Designing a minibinder for the helical domain of Pik1

How can a small protein cover a surface where oily leucine and aromatic side chains lie among arginines, serines and a histidine? It has to shield the nonpolar groups from water while leaving the polar ones either solvated or paired. That is the problem posed by this site on the PIK helical domain of the phosphatidylinositol 4-kinase Pik1 from Schizosaccharomyces pombe. All structures and outcomes here come from a prediction model, and real binding may differ.

The target sequence is: MPSSNSGNELLLRFFESAHFTSQLCVAYLSRYPNNIGIHHFLCEKLATFPYEEIEFFIPQLIHLVLNKDSESVALEEFIISQCEQNTQCALITFWYLQAHMVDLGLQPHSSCFKICKRLYNRI

The starting binder, 69 residues long, is: MSPAERERLRRAILARLIATYNEVQRRNGGPGASDDVLEFLEDAADIAADDFDPVAVAQFYLDFLLNLN

A model of the two together, with the target as the first chain:
């Protein structure tokens, strides 16, 4: 490796490597919520994994989209796209959003509830 | 795993990652880990230590580091 000193360069090279798994992708989404570029890159990367792997992480992805400090258009669009392409994804996502709406209904003006309701209506 | 055991594992993984990065750099005539690179390695150690299979995740990072050009 040449004399590179950028941790961001190393991170992006790791994201593109053969060693980068769907589980690691979700782990990094959880750790970099405020880096818009990295967040967008990771959301696009999610689309490259087989649906069977994504299905395992649907609850975590819903948690991330509902609880992010700022709205994540990229993650929301990814979830919608998966639901449009995969009936099983849509059924699982409806189940979790419905459960979240029950819990969040006690805070109907929260950003979390508003995001949950919007996502539920779009699926 | 207890928090103390997890922290010992994280430190062991981190030490191995730093040593591996620095050795690859030494062989290639590059500098040791900068603060930015250390941040990446620290995050890697945290992620590995929190995983269900920490050894497997640590090995993914080690293999990645060993193949840097």
């Amino acid at each position: 490796m040449p004399s590179s000193n950028s941790g961001n360069e190393l991170l992006l090279r790791f994201f593109e490597s053969a060693h980068f798994t769907s589980q690691l992708c979700v782990a990094y989404l959880s750790r970099y919520p405020n880096n818009i570029g990295i967040h967008h890159f990771l959301c696009e990367k999610l689309a490259t994994f087989p649906y069977e792997e994504i299905e395992f992480f649907i609850p975590q992805l819903i948690h991330l989209v509902l609880n992010k400090d700022s709205e994540s258009v990229a993650l929301e669009e990814f979830i919608i796209s998966q639901c449009e392409q995969n009936t099983q994804c849509a059924l699982i996502t409806f189940w979790y959003l419905q459960a979240h709406m029950v819990d969040l209904g006690l805070q109907p003006h929260s950003s979390c509830f508003k995001i949950c309701k919007r996502l539920y209506n779009r699926i | 795993m207890s928090p103390a055991e997890r922290e010992r594992l994280r430190r062991a993984i981190l030490a191995r990652l730093i040593a591996t990065y620095n050795e690859v750099q030494r062989r290639n005539g590059g500098p040791g880990a900068s603060d930015d690179v250390l941040e990446f390695l620290e995050d890697a150690a945290d992620i590995a230590a929190d995983d269900f299979d920490p050894v497997a995740v640590a090995q993914f990072y080690l293999d990645f580091l060993l193949n840097l050009n």

Each step mutates the best binder so far, called the incumbent, and is compared with it.

Binder loop residue Asp51 hydrogen-bonds to target Gln23, its neighbour Phe52 has no lasting target contact, and Val57 in the binder's third helix grazes target Leu24. Does D51M/F52P/V57T favour binding or disfavour it? It is predicted to favour it, and this variant becomes the incumbent. Met51 lies against target Gln23 and Leu24, while Pro52 and Thr57 make only glancing contact. Methionine's nonpolar reach toward the leucine may explain the gain, but no mutation is tested alone.

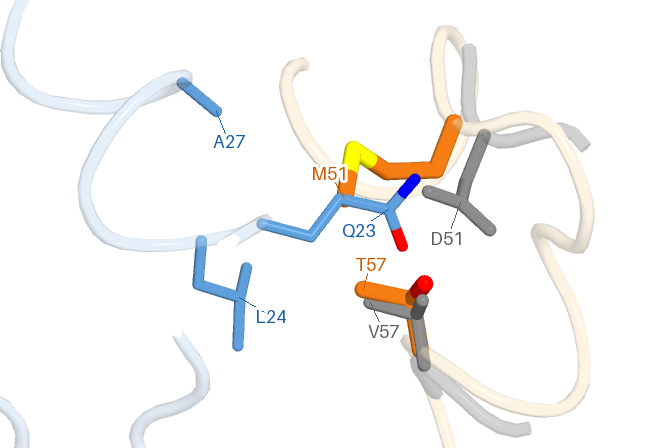
D51M and V57T are shown near target Gln23, Leu24 and Ala27, with old side chains gray, new ones orange and target residues blue. The close-ups each come from a single predicted structure, whose polar contacts are dashed; a bond that most other predictions lack is treated as absent in the text.

Asn67, in the binder's third helix, just reaches target His19. Is the N67E variant an improvement? No, predicted binding is neither better nor worse, and the incumbent stays. Glu67 rests against the histidine and hydrogen-bonds to it, but ordering such a flexible side chain may offset the benefit.

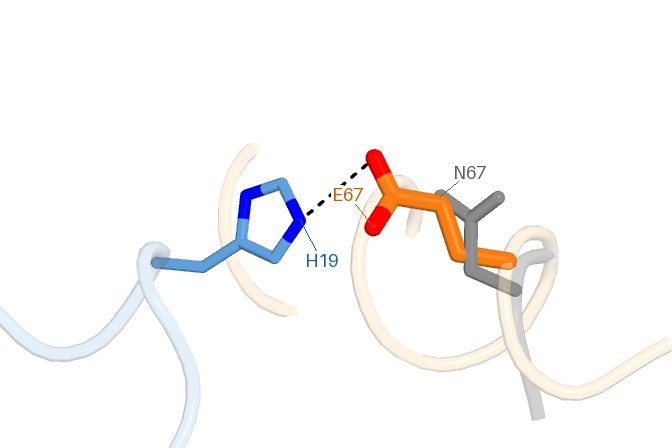
N67E is shown beside target His19.

Asp36, in the binder's second helix, meets target Ser6 and Gly7 and hydrogen-bonds to the glycine's backbone. Binder Pro52 grazes target Gln23, and binder Asp63 leans on target His19. What is the net effect of D36N/P52T/D63S? A loss in predicted binding, so the variant is dropped. Asn36 keeps its neighbours but lacks the backbone bond, Thr52 remains peripheral, and Ser63 hardly reaches the histidine. The missing bond may matter, although the mutations are not separated here.

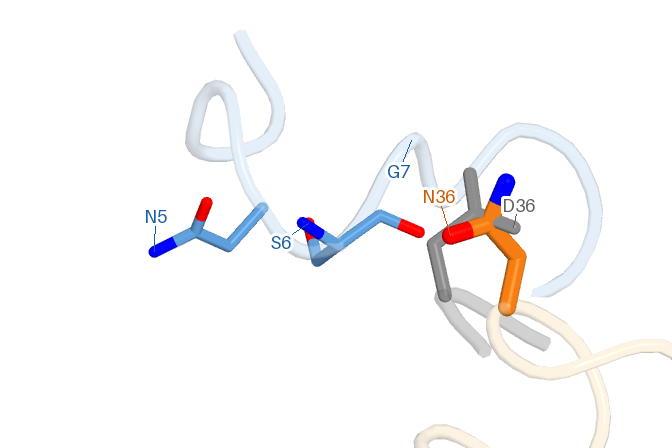
D36N is shown with target Asn5, Ser6 and Gly7.

Tyr61, in the binder's third helix, contacts target Phe14, Leu24 and Tyr28, hydrogen-bonding to the last. Would you say Y61I favours or disfavours binding? In the model it does neither, and it is not kept. Ile61 retains only the Phe14 contact. Binder Phe60 now also meets that ring, which may compensate.

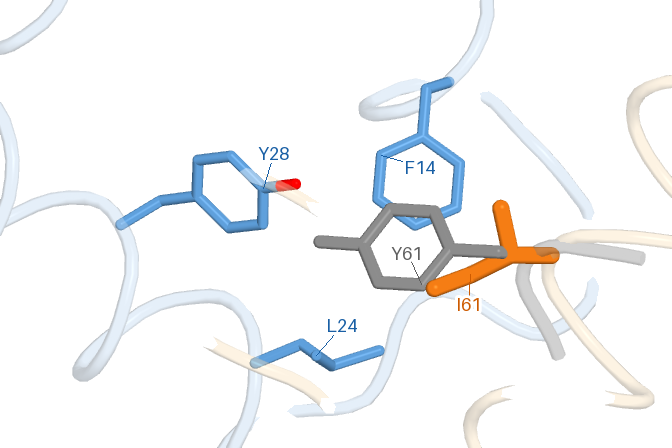
Y61I is shown with target Phe14, Leu24 and Tyr28.

Asp43, in the binder's second helix, forms a salt bridge with target Arg31 and a hydrogen bond with target Tyr32. Does D43Q cost us anything? No, predicted binding holds, and the incumbent stands. Gln43 keeps the bond to the tyrosine, while binder Asp50 pairs with the arginine, perhaps replacing the lost bridge.

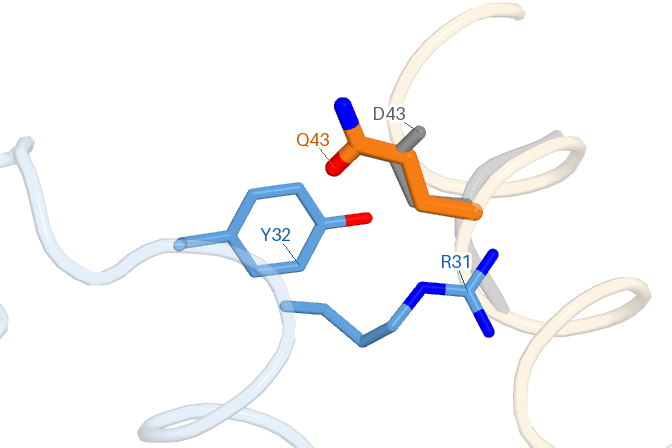
D43Q is shown near target Arg31 and Tyr32.

Phe64, in the binder's third helix, nestles among target Arg13, Phe14, Ser17 and His19. Is the binder improved by F64S? It appears not; predicted binding worsens, and phenylalanine stays. Ser64 reaches only target Phe14. A small polar side chain probably leaves bare much of the surface that the ring covers.

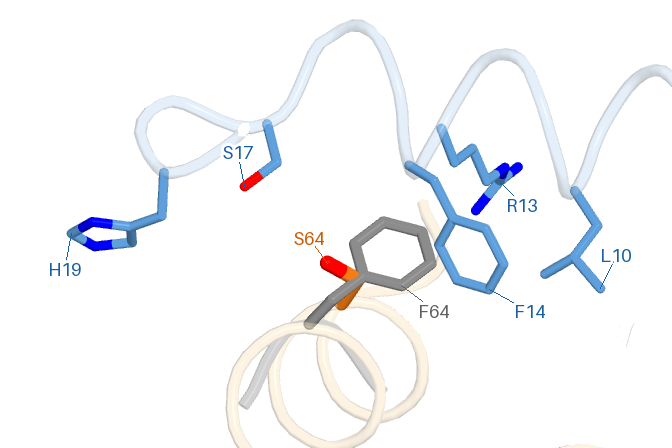
F64S is shown among target Leu10, Arg13, Phe14, Ser17 and His19.

Binder loop residue Gly32 has no stable target contact, whereas Asp43 pairs with target Arg31 and Tyr32, and Tyr61 spans target Phe14, Leu24 and Tyr28. Does G32P/D43Q/Y61Q favour binding or disfavour it? It slightly disfavours it in the prediction and is set aside. Pro32 stays clear of the target, and both glutamines only skim it. Thinning contacts at both positions together may account for the small loss, though the proline could contribute.

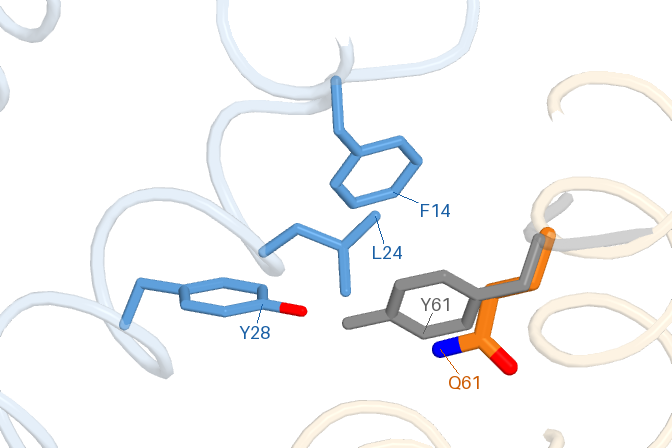
Y61Q is shown with target Phe14, Leu24 and Tyr28.

The incumbent's Asp43 still bonds to target Arg31 and Tyr32. Does D43T represent an improvement? No, computed binding is about the same, and aspartate remains. Thr43 only brushes target Tyr28, Arg31 and Tyr32. Binder Asp50 again takes up the arginine, which may cushion the change.

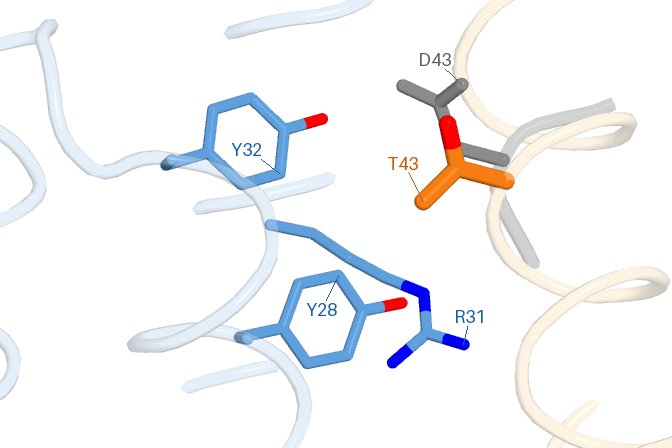
D43T is shown near target Tyr28, Arg31 and Tyr32.

What is the net effect of D43W, which replaces that same partner of target Arg31 and Tyr32? A large loss in predicted binding, and the incumbent stays. Trp43 contacts target Pro2, Leu11, Tyr28, Tyr32 and Ile38, but the binder shifts and its Asp36 parts from target Ser6 and Gly7. The bulky ring seems to win its own contacts at the expense of the overall fit.

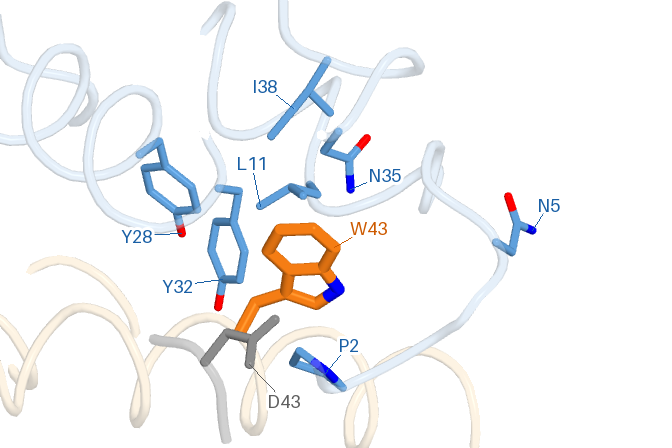
D43W is shown with target residues including Pro2, Leu11, Tyr28, Tyr32 and Ile38.

Binder Phe64 sits against target Arg13, Phe14, Ser17 and His19. Would you expect F64Y to favour or disfavour binding? It strongly disfavours modelled binding and is discarded. Tyr64 keeps those neighbours, also touches target Leu10, and hydrogen-bonds to the target backbone at Leu10 and Phe14. Yet binder Asp36 loses its hold on target Ser6 and Gly7, so accommodating the hydroxyl may disturb the interface elsewhere.

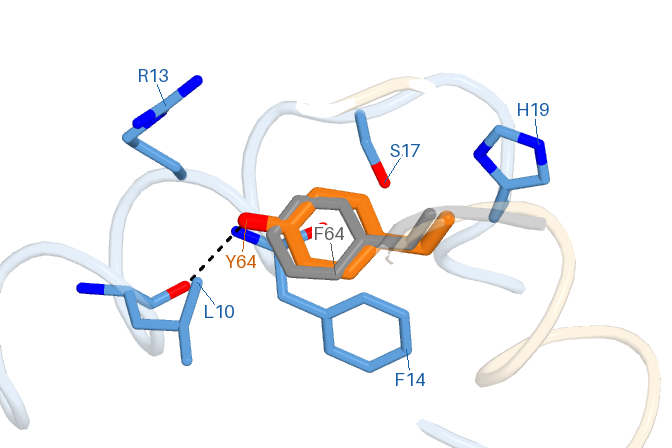
F64Y is shown among target Leu10, Arg13, Phe14, Ser17 and His19.

In the binder, Asp36 meets target Ser6 and Gly7, Asp43 engages target Arg31 and Tyr32, and Leu68 in the tail touches target Leu10. Does D36E/D43W/L68Q cost us anything? Yes, predicted binding falls, and none of these is kept. The binder moves as Trp43 reaches toward the target's N-terminus. Glu36 bonds to the backbone of target Leu10 but approaches the like charge of target Glu9, and Gln68 bonds to target Arg13. Tryptophan is a suspect, given its effect alone, and charge repulsion may play a part.

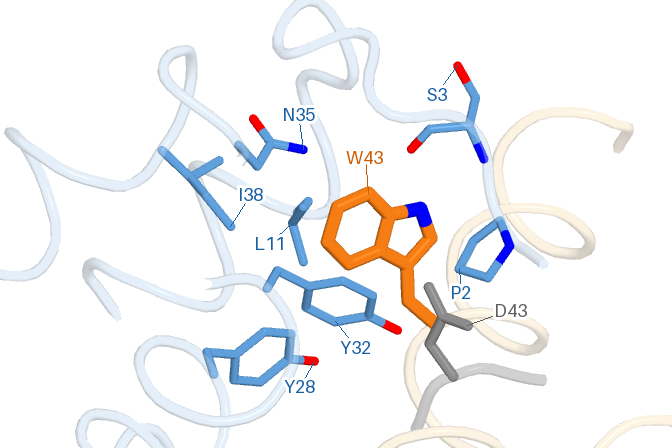
D43W is shown with target residues including Pro2, Ser3, Leu11, Tyr28 and Tyr32.

Phe40, in the binder's second helix, covers target Leu10, Leu11 and Phe14. Binder Leu68 shares that Leu10 contact, and binder Pro52 skims target Gln23. Is the binder improved by F40V/P52T/L68Q? It appears not; predicted binding is far worse, and the incumbent stands. Val40 reaches only target Leu10, Thr52 has no lasting contact, and Gln68 stays on that leucine while bonding to target Arg13. Binder Asp36 also loses its partners. Reduced cover of the hydrophobic patch is a plausible cause, but F40V is not isolated.

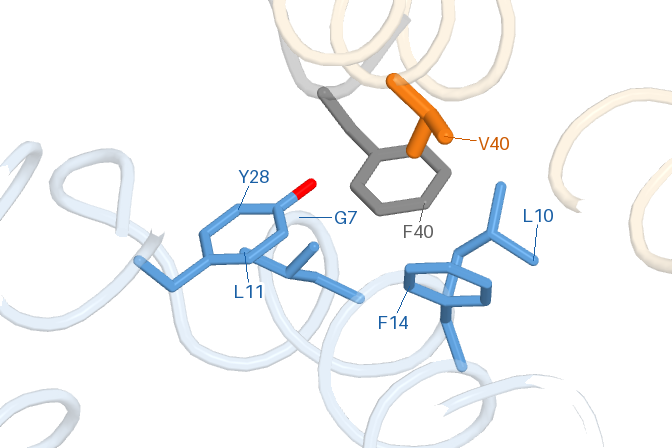
F40V is shown with target Gly7, Leu10, Leu11, Phe14 and Tyr28.

Binder Asn67 makes only faint contact with target His19. Does N67D favour binding or disfavour it? It slightly favours predicted binding and joins the incumbent. Asp67 hydrogen-bonds to the histidine. Glutamate does so too without a gain, so the shorter side chain may present its carboxylate with less loss of freedom.

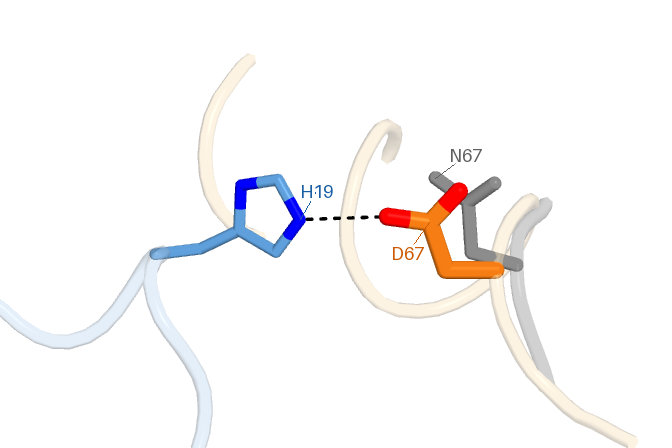
N67D is shown beside target His19.

Phe60, in the binder's third helix, rests on target Thr21. Is the F60L variant an improvement? No, modelled binding is essentially unchanged, and the mutation is left behind. Leu60 contacts target His19 instead, suggesting that the ring is dispensable. Binder Asp36 also loses its backbone bond to target Gly7, so that bond alone may not be decisive.

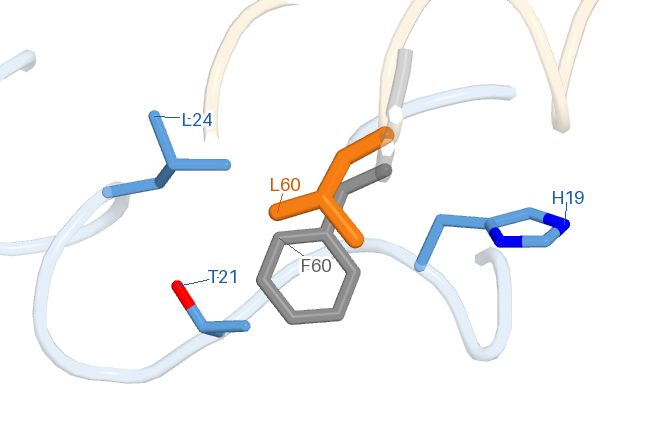
F60L is shown near target His19, Thr21 and Leu24.

With binder Phe60 still against target Thr21, what is the net effect of F60R? A slight gain in predicted binding, which makes this the incumbent. Arg60 preserves the threonine contact and hydrogen-bonds to the backbone of target His19. Its long stem and hydrogen-donating tip probably suit this polar loop.

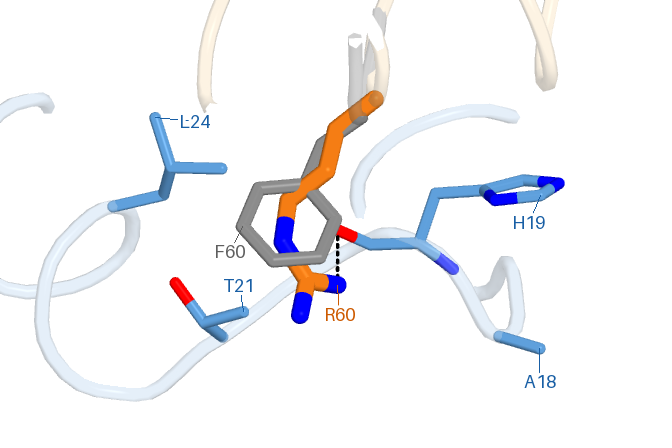
F60R is shown near target Ala18, His19, Thr21 and Leu24.

The binder's Asp43 bonds to target Arg31 and Tyr32, its Tyr61 meets target Phe14, Leu24 and Tyr28, and its Asp63 touches target His19. Would you say D43T/Y61Q/D63N favours or disfavours binding? It is predicted to do neither and is not adopted. Thr43 and Gln61 make only light contact, while Asn63 stays against the histidine. Binder Gln25, Asn28 and Pro31 gain contacts at the target's N-terminus, which may compensate.

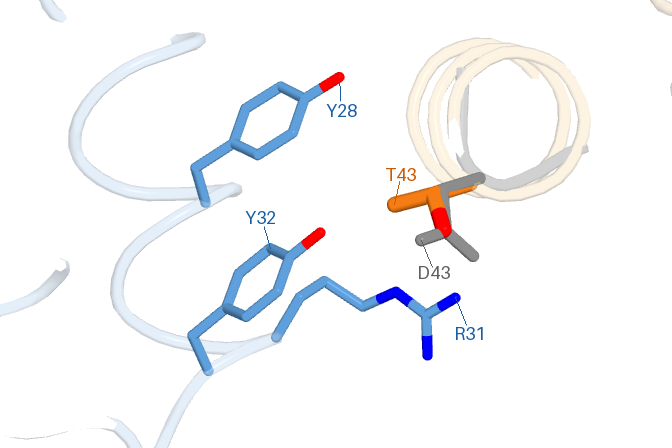
D43T is shown with target Tyr28, Arg31 and Tyr32.

Binder Asp63 lies against target His19. Does D63S cost us anything? No, computed binding holds, and the incumbent is unchanged. Ser63 scarcely reaches the histidine, so this contact seems to matter little. That points toward D36N or P52T in the earlier loss with D36N/P52T/D63S, although the surrounding sequence now differs.

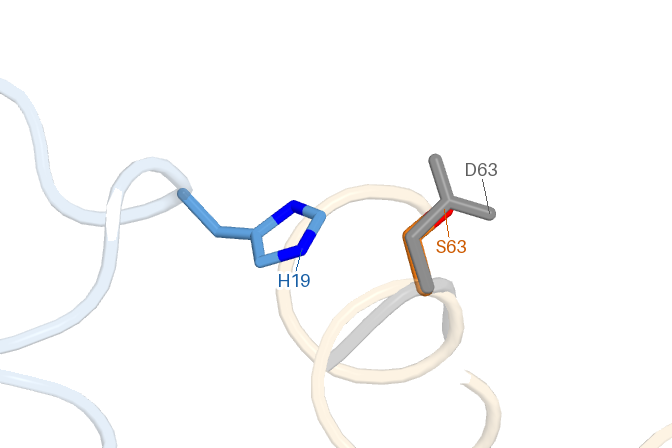
D63S is shown beside target His19.

The best design of the series carries D51M/F52P/V57T/F60R/N67D. It is predicted to bind far better than the start, with a confidently modelled interface.

Its sequence is: MSPAERERLRRAILARLIATYNEVQRRNGGPGASDDVLEFLEDAADIAADMPDPVATAQRYLDFLLDLN

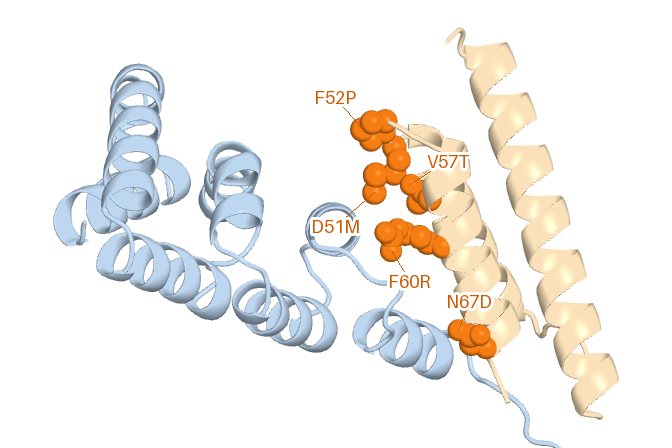
The final complex is shown with the target pale blue, the binder pale orange and the side chains that differ from the start as orange spheres.

What does this target want from a binder? The predictions favour a nonpolar centre, with binder Phe40 and Phe64 covering the region around target Leu10 and Phe14, flanked by binder Val37 and Leu68. The evidence is clearest at position 64, where phenylalanine beats both serine and tyrosine. Support for Phe40, and for Met51 beside target Leu24, comes only from combined mutations.

Around that centre, the predictions slightly favour binder Arg60 and Asp67 as hydrogen-bond partners for target His19. The best design also keeps Asp36 by target Ser6 and Gly7, and Asp43 and Asp46 facing target Arg31. Binder position 43 tolerates glutamine or threonine, 61 accepts isoleucine, and 63 accepts serine. The changes to avoid, on these predictions, are tryptophan at 43, serine or tyrosine at 64, and probably a small side chain at 40.